Variants of an antibody Fv against an IS30-like HTH domain

Our target was the transposase IS30-like HTH domain-containing protein from Eubacteriales.

Target sequence: MIKILYEHRKIIEEMYNSQVPLSRIAARINVARNTLYKELKRGGVTKPSDLYSADLAQENTVIRQIKRCRFHQIKTGLSEHLTMG

Starting Fv, with heavy chain (HC) and light chain (LC) each numbered sequentially: VH: QVQLVQSGAEVKKPGSSVKVSCKASGYTFTSYDMSWVRQAPGQGLEYLGYIVVLIGQPNYNDKFKGRVTITADKSTSTAYMELSSLRSEDTAVYYCARTNTRGGHGSMWVWGQGTMVTVSS VL: DVVMTQSPLSLPVTLGQPASISCRSSQSLEDENGQSYLYWFQQRPGQSPRRLIYKVSNRDSGVPDRFSGSGSGTDFTLKISRVEAEDVGVYYCMQDQLKPYTFGQGTKLEIK

Computed backbone of the complex, before any changes:
Amino acid sequence: MIKILYEHRKIIEEMYNSQVPLSRIAARINVARNTLYKELKRGGVTKPSDLYSADLAQENTVIRQIKRCRFHQIKTGLSEHLTMG
Amino acid sequence: QVQLVQSGAEVKKPGSSVKVSCKASGYTFTSYDMSWVRQAPGQGLEYLGYIVVLIGQPNYNDKFKGRVTITADKSTSTAYMELSSLRSEDTAVYYCARTNTRGGHGSMWVWGQGTMVTVSS
Amino acid sequence: DVVMTQSPLSLPVTLGQPASISCRSSQSLEDENGQSYLYWFQQRPGQSPRRLIYKVSNRDSGVPDRFSGSGSGTDFTLKISRVEAEDVGVYYCMQDQLKPYTFGQGTKLEIK
């Protein structure tokens, strides 16, 4: 599965918010339909009327990656000191 | 004004490769797809594939069995189509065409001038 | 692959008279909302193709209003209300709903 980058999110934002059907969006960026659903949630879509935000999705991805960073944890449990908002 | 200028005509032997360039100007190169279409002499149009320039992702017509490679160089605003293992039936005019990122609405297909590729022994 | 079948393949027309070109697809071109993804292209003699109509019925900028498109699903039509000398060329329908994207075989419009 190709990692979804900010450039992909710009494409999703333009297409989804212009009411392009999900099947065409998924085909254009070559992702599974399920992957696209998860990405829409990352971008703030919880109901059909919501707009997708590429910036919000990117921020939520970065926050998740920061929370998963464990390199300080390896030695002494220093991961408890790495809290990112 | 939007312009697509393609590389010059080529004469190739069977079994060789050809790489056609398509230099774009007059628009934001990364905001659009670049498609490749060919037309054999006296025949109709055949879609080869396209590249989503922003993300560098090509999409190919499986008919060409992995013989086609489509790329883009963002720094020079140039798209490329390479066709390998050439056969005489690959003799055609090859076109690049700027296509829109949303499947057609509000954007215009702009075509290059075409590149004649002749495959003969 | 979706087969796009045009009719007629050759269309001689008297100047000022209407012309009609049919395009039929082997599979539905509709998305989940009922929008069909059917396009019409014109290729004048010795020129690169140009798009006339996108998504069945929408004219591109600069396309005269004598050109109109209609249809849905699998059956589509391009009409020219009054043929002019500059309309000579080959007309192609094309779909981008199902990969690989495919063109019709073309309709050659000539002035008789």

Every structure and every change in binding described here came from computation, and none was measured.

We began with HC H105D, and following this mutation the complex showed impaired predicted binding. The histidine, in CDR-H3, had made no consistent contact with the target, and with aspartate in its place the binder could not be positioned reliably. The contacts therefore offered no explanation. The starting design remained the template, meaning the best design so far, on which the next was built.

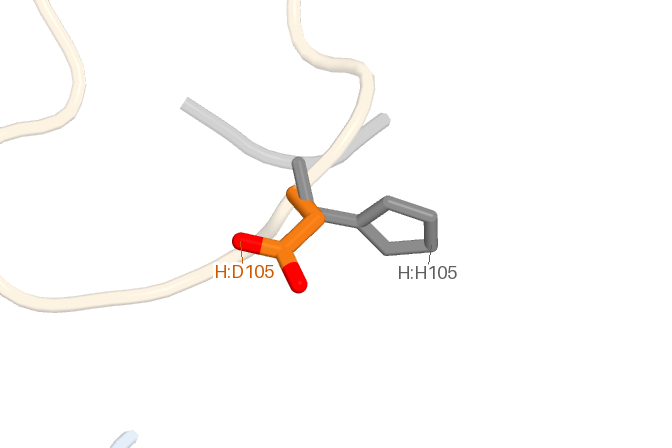
HC H105D is shown with the old side chain in gray and the new one in orange, with no target residue, otherwise drawn in blue, close enough to appear. Each close-up shows one of several predicted models, with close polar atoms joined by dashes; the discussion ignores those that don't recur across predictions.

The binder bearing HC H105D together with HC W109D was predicted to engage the target far more tightly than the template did. Neither CDR-H3 position held a steady contact, before or after, so the visible changes lay elsewhere. HC Q57 gave up its hydrogen bond to the backbone of target R28 and bonded instead to target H8 and the backbone of I29. LC K99 settled against target A27, while HC L54 left target E7 and I11.

Since H105D alone had done harm, the comparison pointed to W109D, either by itself or in partnership with HC D105. An indirect effect on the shape of the loop seemed plausible. This design became the template, with both mutations carried forward.

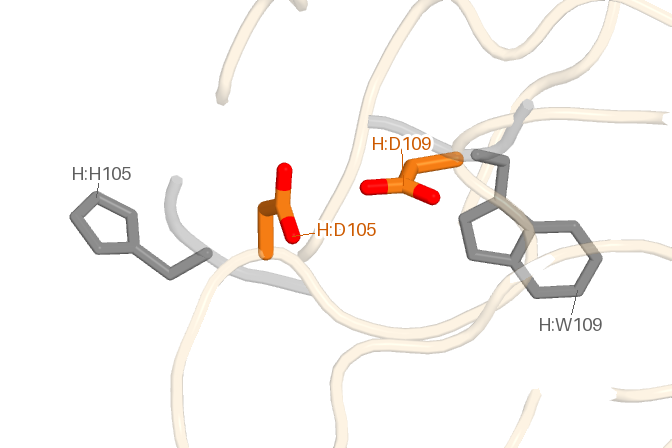
HC H105D and HC W109D are shown, with no target residue near enough to be drawn.

The design combining HC G103M and LC Y37T looked, in the prediction, like a far worse binder than the template. HC G103 in CDR-H3 had only grazed target V20, whereas LC Y37 in CDR-L1 had rested against target R24. The variant gave no dependable pose. Methionine may have crowded a loop that needed glycine's flexibility, or threonine may have been too short to replace the aromatic ring, but the two effects could not be separated. Neither mutation was kept.

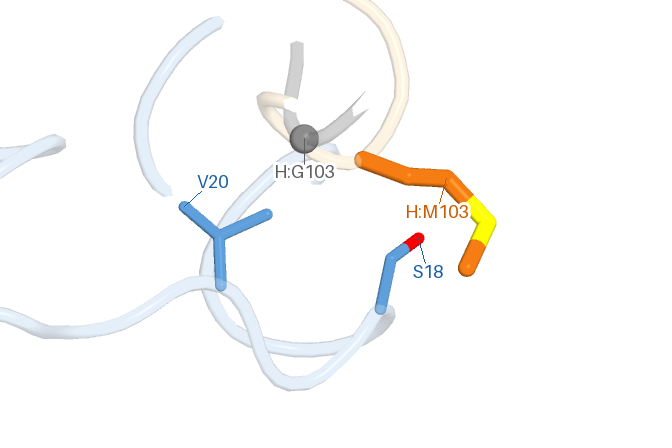
HC G103M is shown beside target S18 and V20.

For HC N59S, the computed outcome was a large loss of engagement. The asparagine, in CDR-H2, had just brushed target N30, and the shorter serine made no lasting contact. So faint a contact hardly explained so large an effect. Perhaps the asparagine helped hold neighbouring binder residues in position. The template stayed as it was.

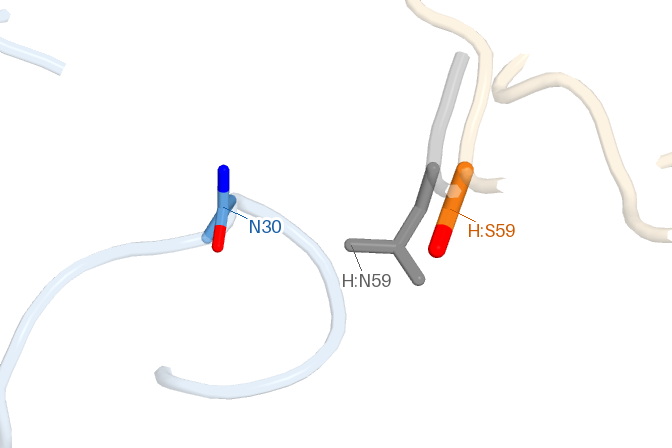
HC N59S is shown with target N30.

With LC E32R, the modelled grip on the target was far looser than before. This CDR-L1 glutamate had lain against target P21 and formed hydrogen bonds with the backbone of L22 and S23, as well as with the S23 side chain. The arginine variant could not be placed with any certainty. A carboxylate is well suited to accepting hydrogen bonds near the start of a helix, where backbone amides are exposed, and arginine, a positively charged donor, probably could not do that job. The glutamate was retained.

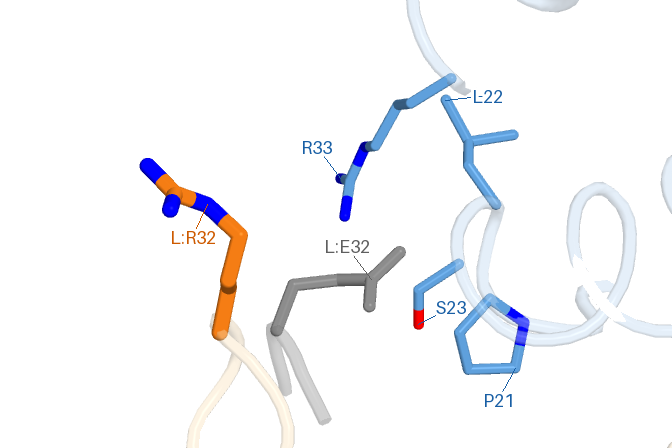
LC E32R is shown with target P21, L22, S23 and R33.

Next came HC R102K, and predicted binding improved over the template. The arginine in CDR-H3 had formed a salt bridge with target E14. Lysine preserved the bridge and also packed against that glutamate. The charge was the same, so the gain may have come from a slimmer side chain fitting more closely against its partner. The mutation was carried forward into the new template.

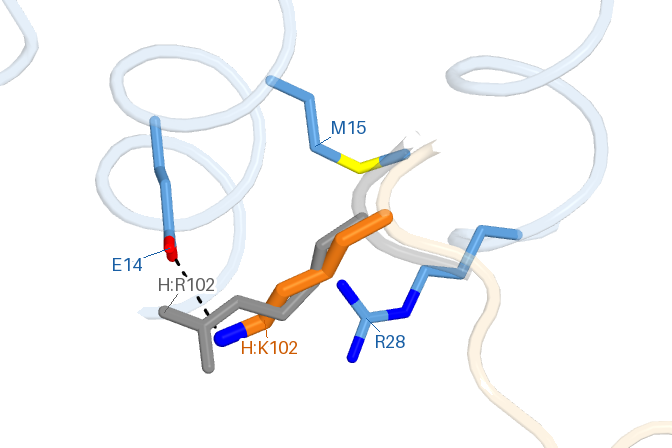
HC R102K is shown among target E14, M15 and R28.

Following LC E32K, the complex showed severely impaired binding in the prediction. The glutamate's packing against target P21 and its hydrogen bonds to L22 and S23 disappeared, and the lysine sat close to the positive charge of target R33. Elsewhere HC L54 gained contact with target I11, and HC I55 with target H8, without making up the difference. As with arginine, the likely cost was the loss of a hydrogen bond acceptor, compounded by repulsion. The lysine was dropped.

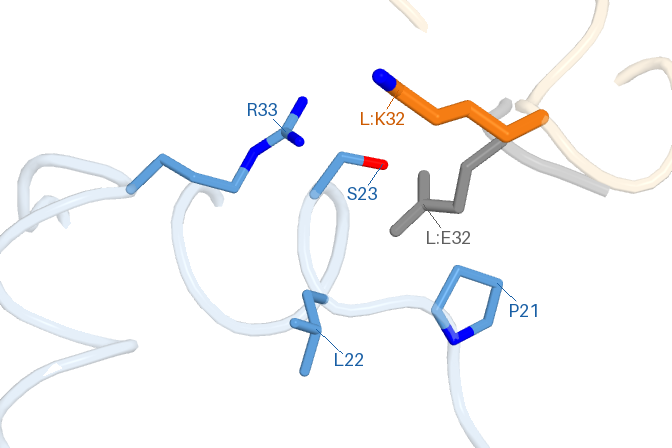
LC E32K is shown with target P21, L22, S23 and R33.

The binder bearing HC T101V was expected to engage the target less tightly than the template did. This CDR-H3 threonine had both packed against target R28 and hydrogen-bonded to it, and valine kept only the packing. The comparison was a clean one, because valine has nearly the same shape, with a methyl where threonine has a hydroxyl. It suggested that a polar group suited this spot beside the arginine. The threonine stayed.

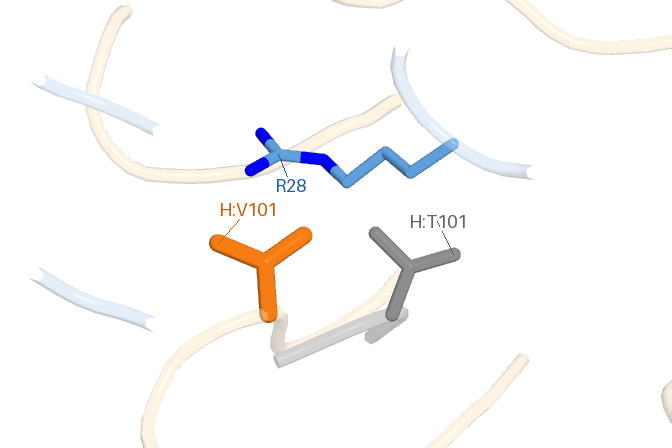
HC T101V is shown next to target R28.

The HC Y50R variant looked like a much worse binder than the template when modelled. The tyrosine in CDR-H2 had hydrogen-bonded to the backbone of target A27 and R28. Arginine lost those bonds and brought a positive charge up against that of R28. The disturbance also reached further: HC K102 lost its salt bridge to target E14, and LC K99 lost its hold on target A27, although HC I55 picked up contact with target H8. Repulsion at this position may have unsettled the surrounding interface, and the mutation was not kept.

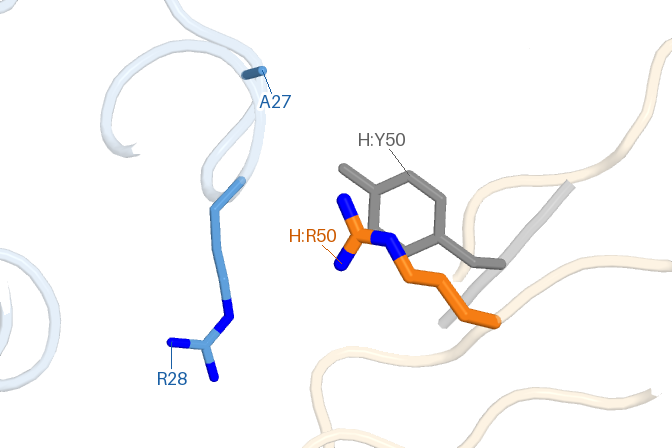
HC Y50R is shown with target A27 and R28.

When HC T101S was paired with LC E32A, the predicted outcome was a large loss. In the template, HC T101 had bonded to and packed against target R28, while LC E32 had held target P21, L22 and S23. No trustworthy pose emerged for the variant. Serine retained a hydroxyl but alanine had no carboxylate, which made the LC mutation the likelier cause, although this design could not apportion the blame. The template was unchanged.

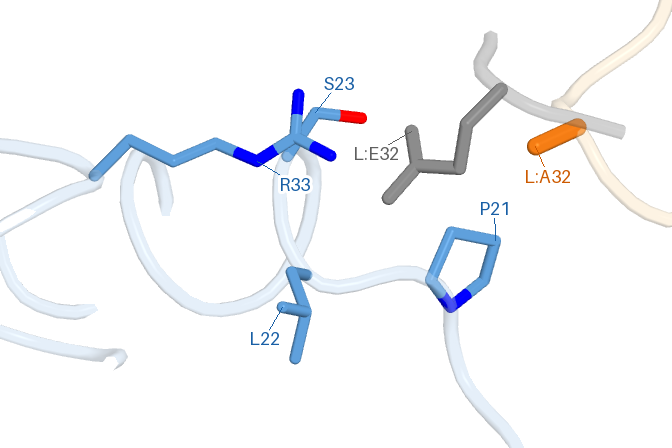
LC E32A is shown with target P21, L22, S23 and R33.

With HC I55S and HC Q57S, both in CDR-H2, the computed grip was much looser than before. The isoleucine had packed against target E7 and I11, and its replacement touched target H8 instead. Serine at HC 57 kept the hydrogen bond to H8 but lost the one to the backbone of target I29. HC L54 came back onto target E7 and I11, while HC V52 lost contact with target R28. Small polar side chains probably lacked the nonpolar bulk and the reach of the original pair, though their separate shares were unknown. Both mutations were set aside.

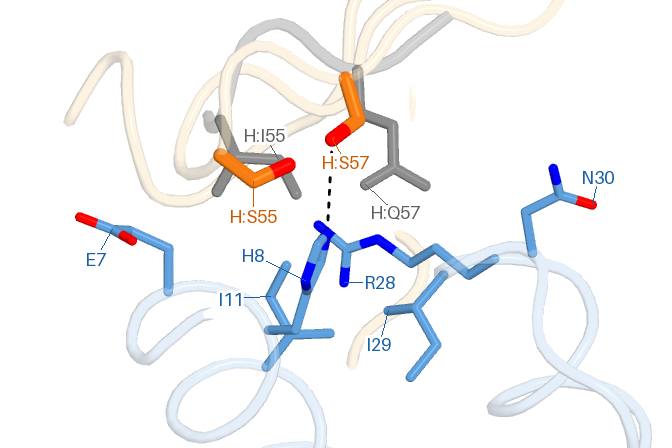
HC I55S and HC Q57S are shown with target E7, H8, I11, R28, I29 and N30.

Then came LC D96N, and predicted binding improved over the template. The aspartate in CDR-L3 had met target R24 with a backbone hydrogen bond and a salt bridge. Asparagine kept the backbone bond and replaced the bridge with a side-chain hydrogen bond. Meanwhile HC G104 and HC D105 gained backbone hydrogen bonds to that same arginine, HC T101 lost its hydrogen bond to target R28, and HC K102 let go of target E14 altogether.

One reading was that the neutral amide let target R24 be shared with CDR-H3, and that this arrangement was worth more than the contacts it cost. The design became the new template.

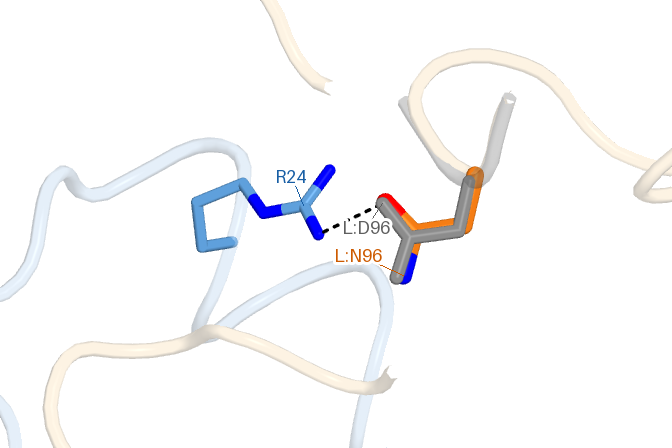
LC D96N is shown with target R24.

Following LC E32V, the modelled complex showed greatly impaired binding. In this template the glutamate had a salt bridge to target R33, in addition to its contacts with P21, L22 and S23. Valine merely skimmed P21. Across the interface, HC L54 and HC I55 gained packing on the target helix carrying E7, H8 and I11, but HC Y50 lost its bond to the backbone of target R28, and HC Q57 its bond to target H8. Because valine is uncharged, the result suggested that losing the glutamate's polar contacts was costly even without added repulsion. The glutamate stayed.

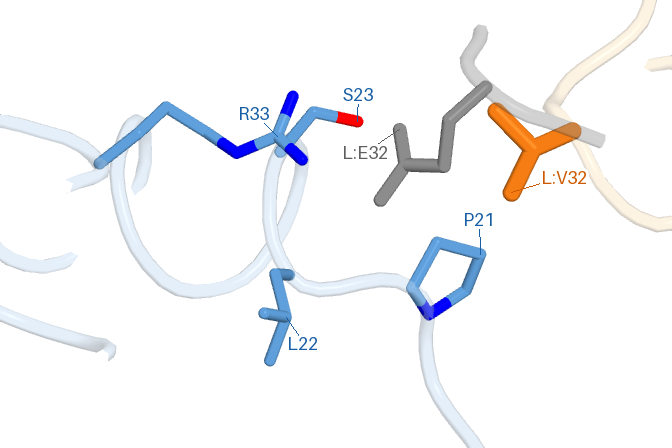
LC E32V is shown with target P21, L22, S23 and R33.

The binder bearing HC D33G and LC Y37P was predicted to engage the target far less tightly than the template did. HC D33 in CDR-H1 had made a salt bridge with target R28, and LC Y37 had lain against target R24. The variant's position on the target was too uncertain to read contacts from. Removing a partner from each arginine could have accounted for the loss, and glycine or proline might also have altered the loops, but neither mutation was tested alone. Neither was carried forward.

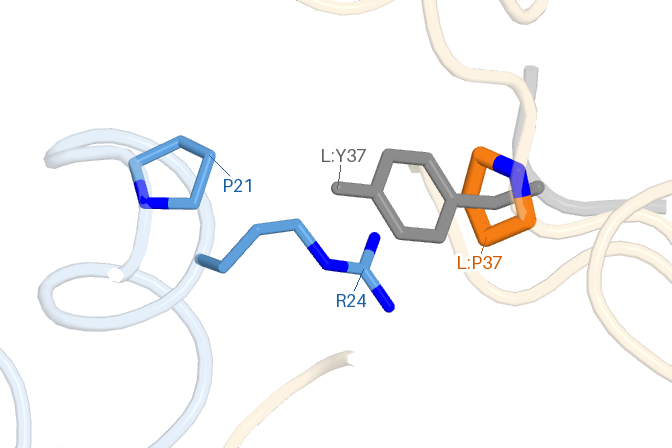
LC Y37P is shown with target P21 and R24.

The design with HC M108E and LC N33Y looked, by computation, like a worse binder than the template. HC 108 in CDR-H3 made no regular contact with the target as either residue. In CDR-L1, tyrosine packed against target P21, which the asparagine had scarcely reached. HC T101 regained its hydrogen bond to target R28, while HC D105 lost its backbone bond to target R24. The added charge may have shifted CDR-H3, but these mixed changes did not establish a cause, and the template was retained.

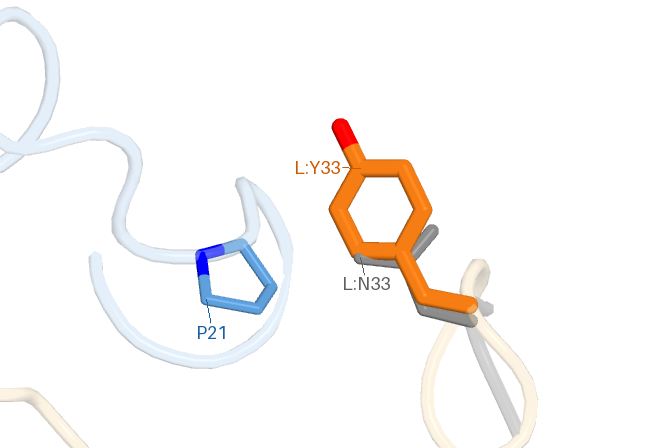
LC N33Y is shown beside target P21.

The best design overall was therefore the one carrying HC R102K, HC H105D, HC W109D and LC D96N. It was predicted to bind far better than the start, and its interface was modelled with confidence.

Its sequence was: VH: QVQLVQSGAEVKKPGSSVKVSCKASGYTFTSYDMSWVRQAPGQGLEYLGYIVVLIGQPNYNDKFKGRVTITADKSTSTAYMELSSLRSEDTAVYYCARTNTKGGDGSMDVWGQGTMVTVSS VL: DVVMTQSPLSLPVTLGQPASISCRSSQSLEDENGQSYLYWFQQRPGQSPRRLIYKVSNRDSGVPDRFSGSGSGTDFTLKISRVEAEDVGVYYCMQNQLKPYTFGQGTKLEIK

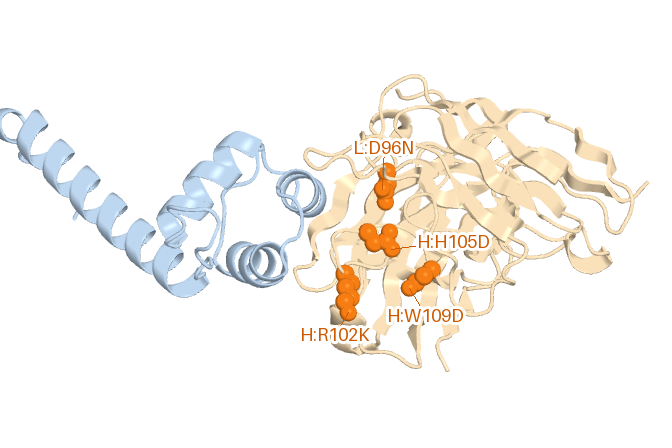
The whole final complex is shown with the target in pale blue, the binder in pale orange and the side chains that differ from the start as orange spheres.

So what did this target want from a binder? The predictions favored surrounding its arginines R28 and R24 with complementary partners. Target R28 took an acid at HC 33, nonpolar packing from HC V52, threonine in preference to valine at HC 101, and a tyrosine at HC 50 bonding to the target backbone. Target R24 took an aromatic ring at LC 37, neutral amides at LC 96 and 97, and backbone hydrogen bonds with HC G104 and D105.

Around these, the predictions favored glutamate at LC 32 for target P21, L22, S23 and R33, a bulky nonpolar residue at HC 55 for target E7 and I11, and a long polar one at HC 57 for target H8 and I29. LC D31 and LC K99 added contacts with target P21 and A27, respectively. Positions with little direct contact in the final complex mattered too, with asparagine preferred at HC 59, lysine at HC 102, and aspartates together at HC 105 and 109.

The changes to avoid, as far as the predictions went, were positive charge at HC 50, a basic or nonpolar replacement at LC 32, aspartate at HC 105 on its own, and combinations that stripped away the side chains at HC 33 and LC 37 or at HC 55 and 57.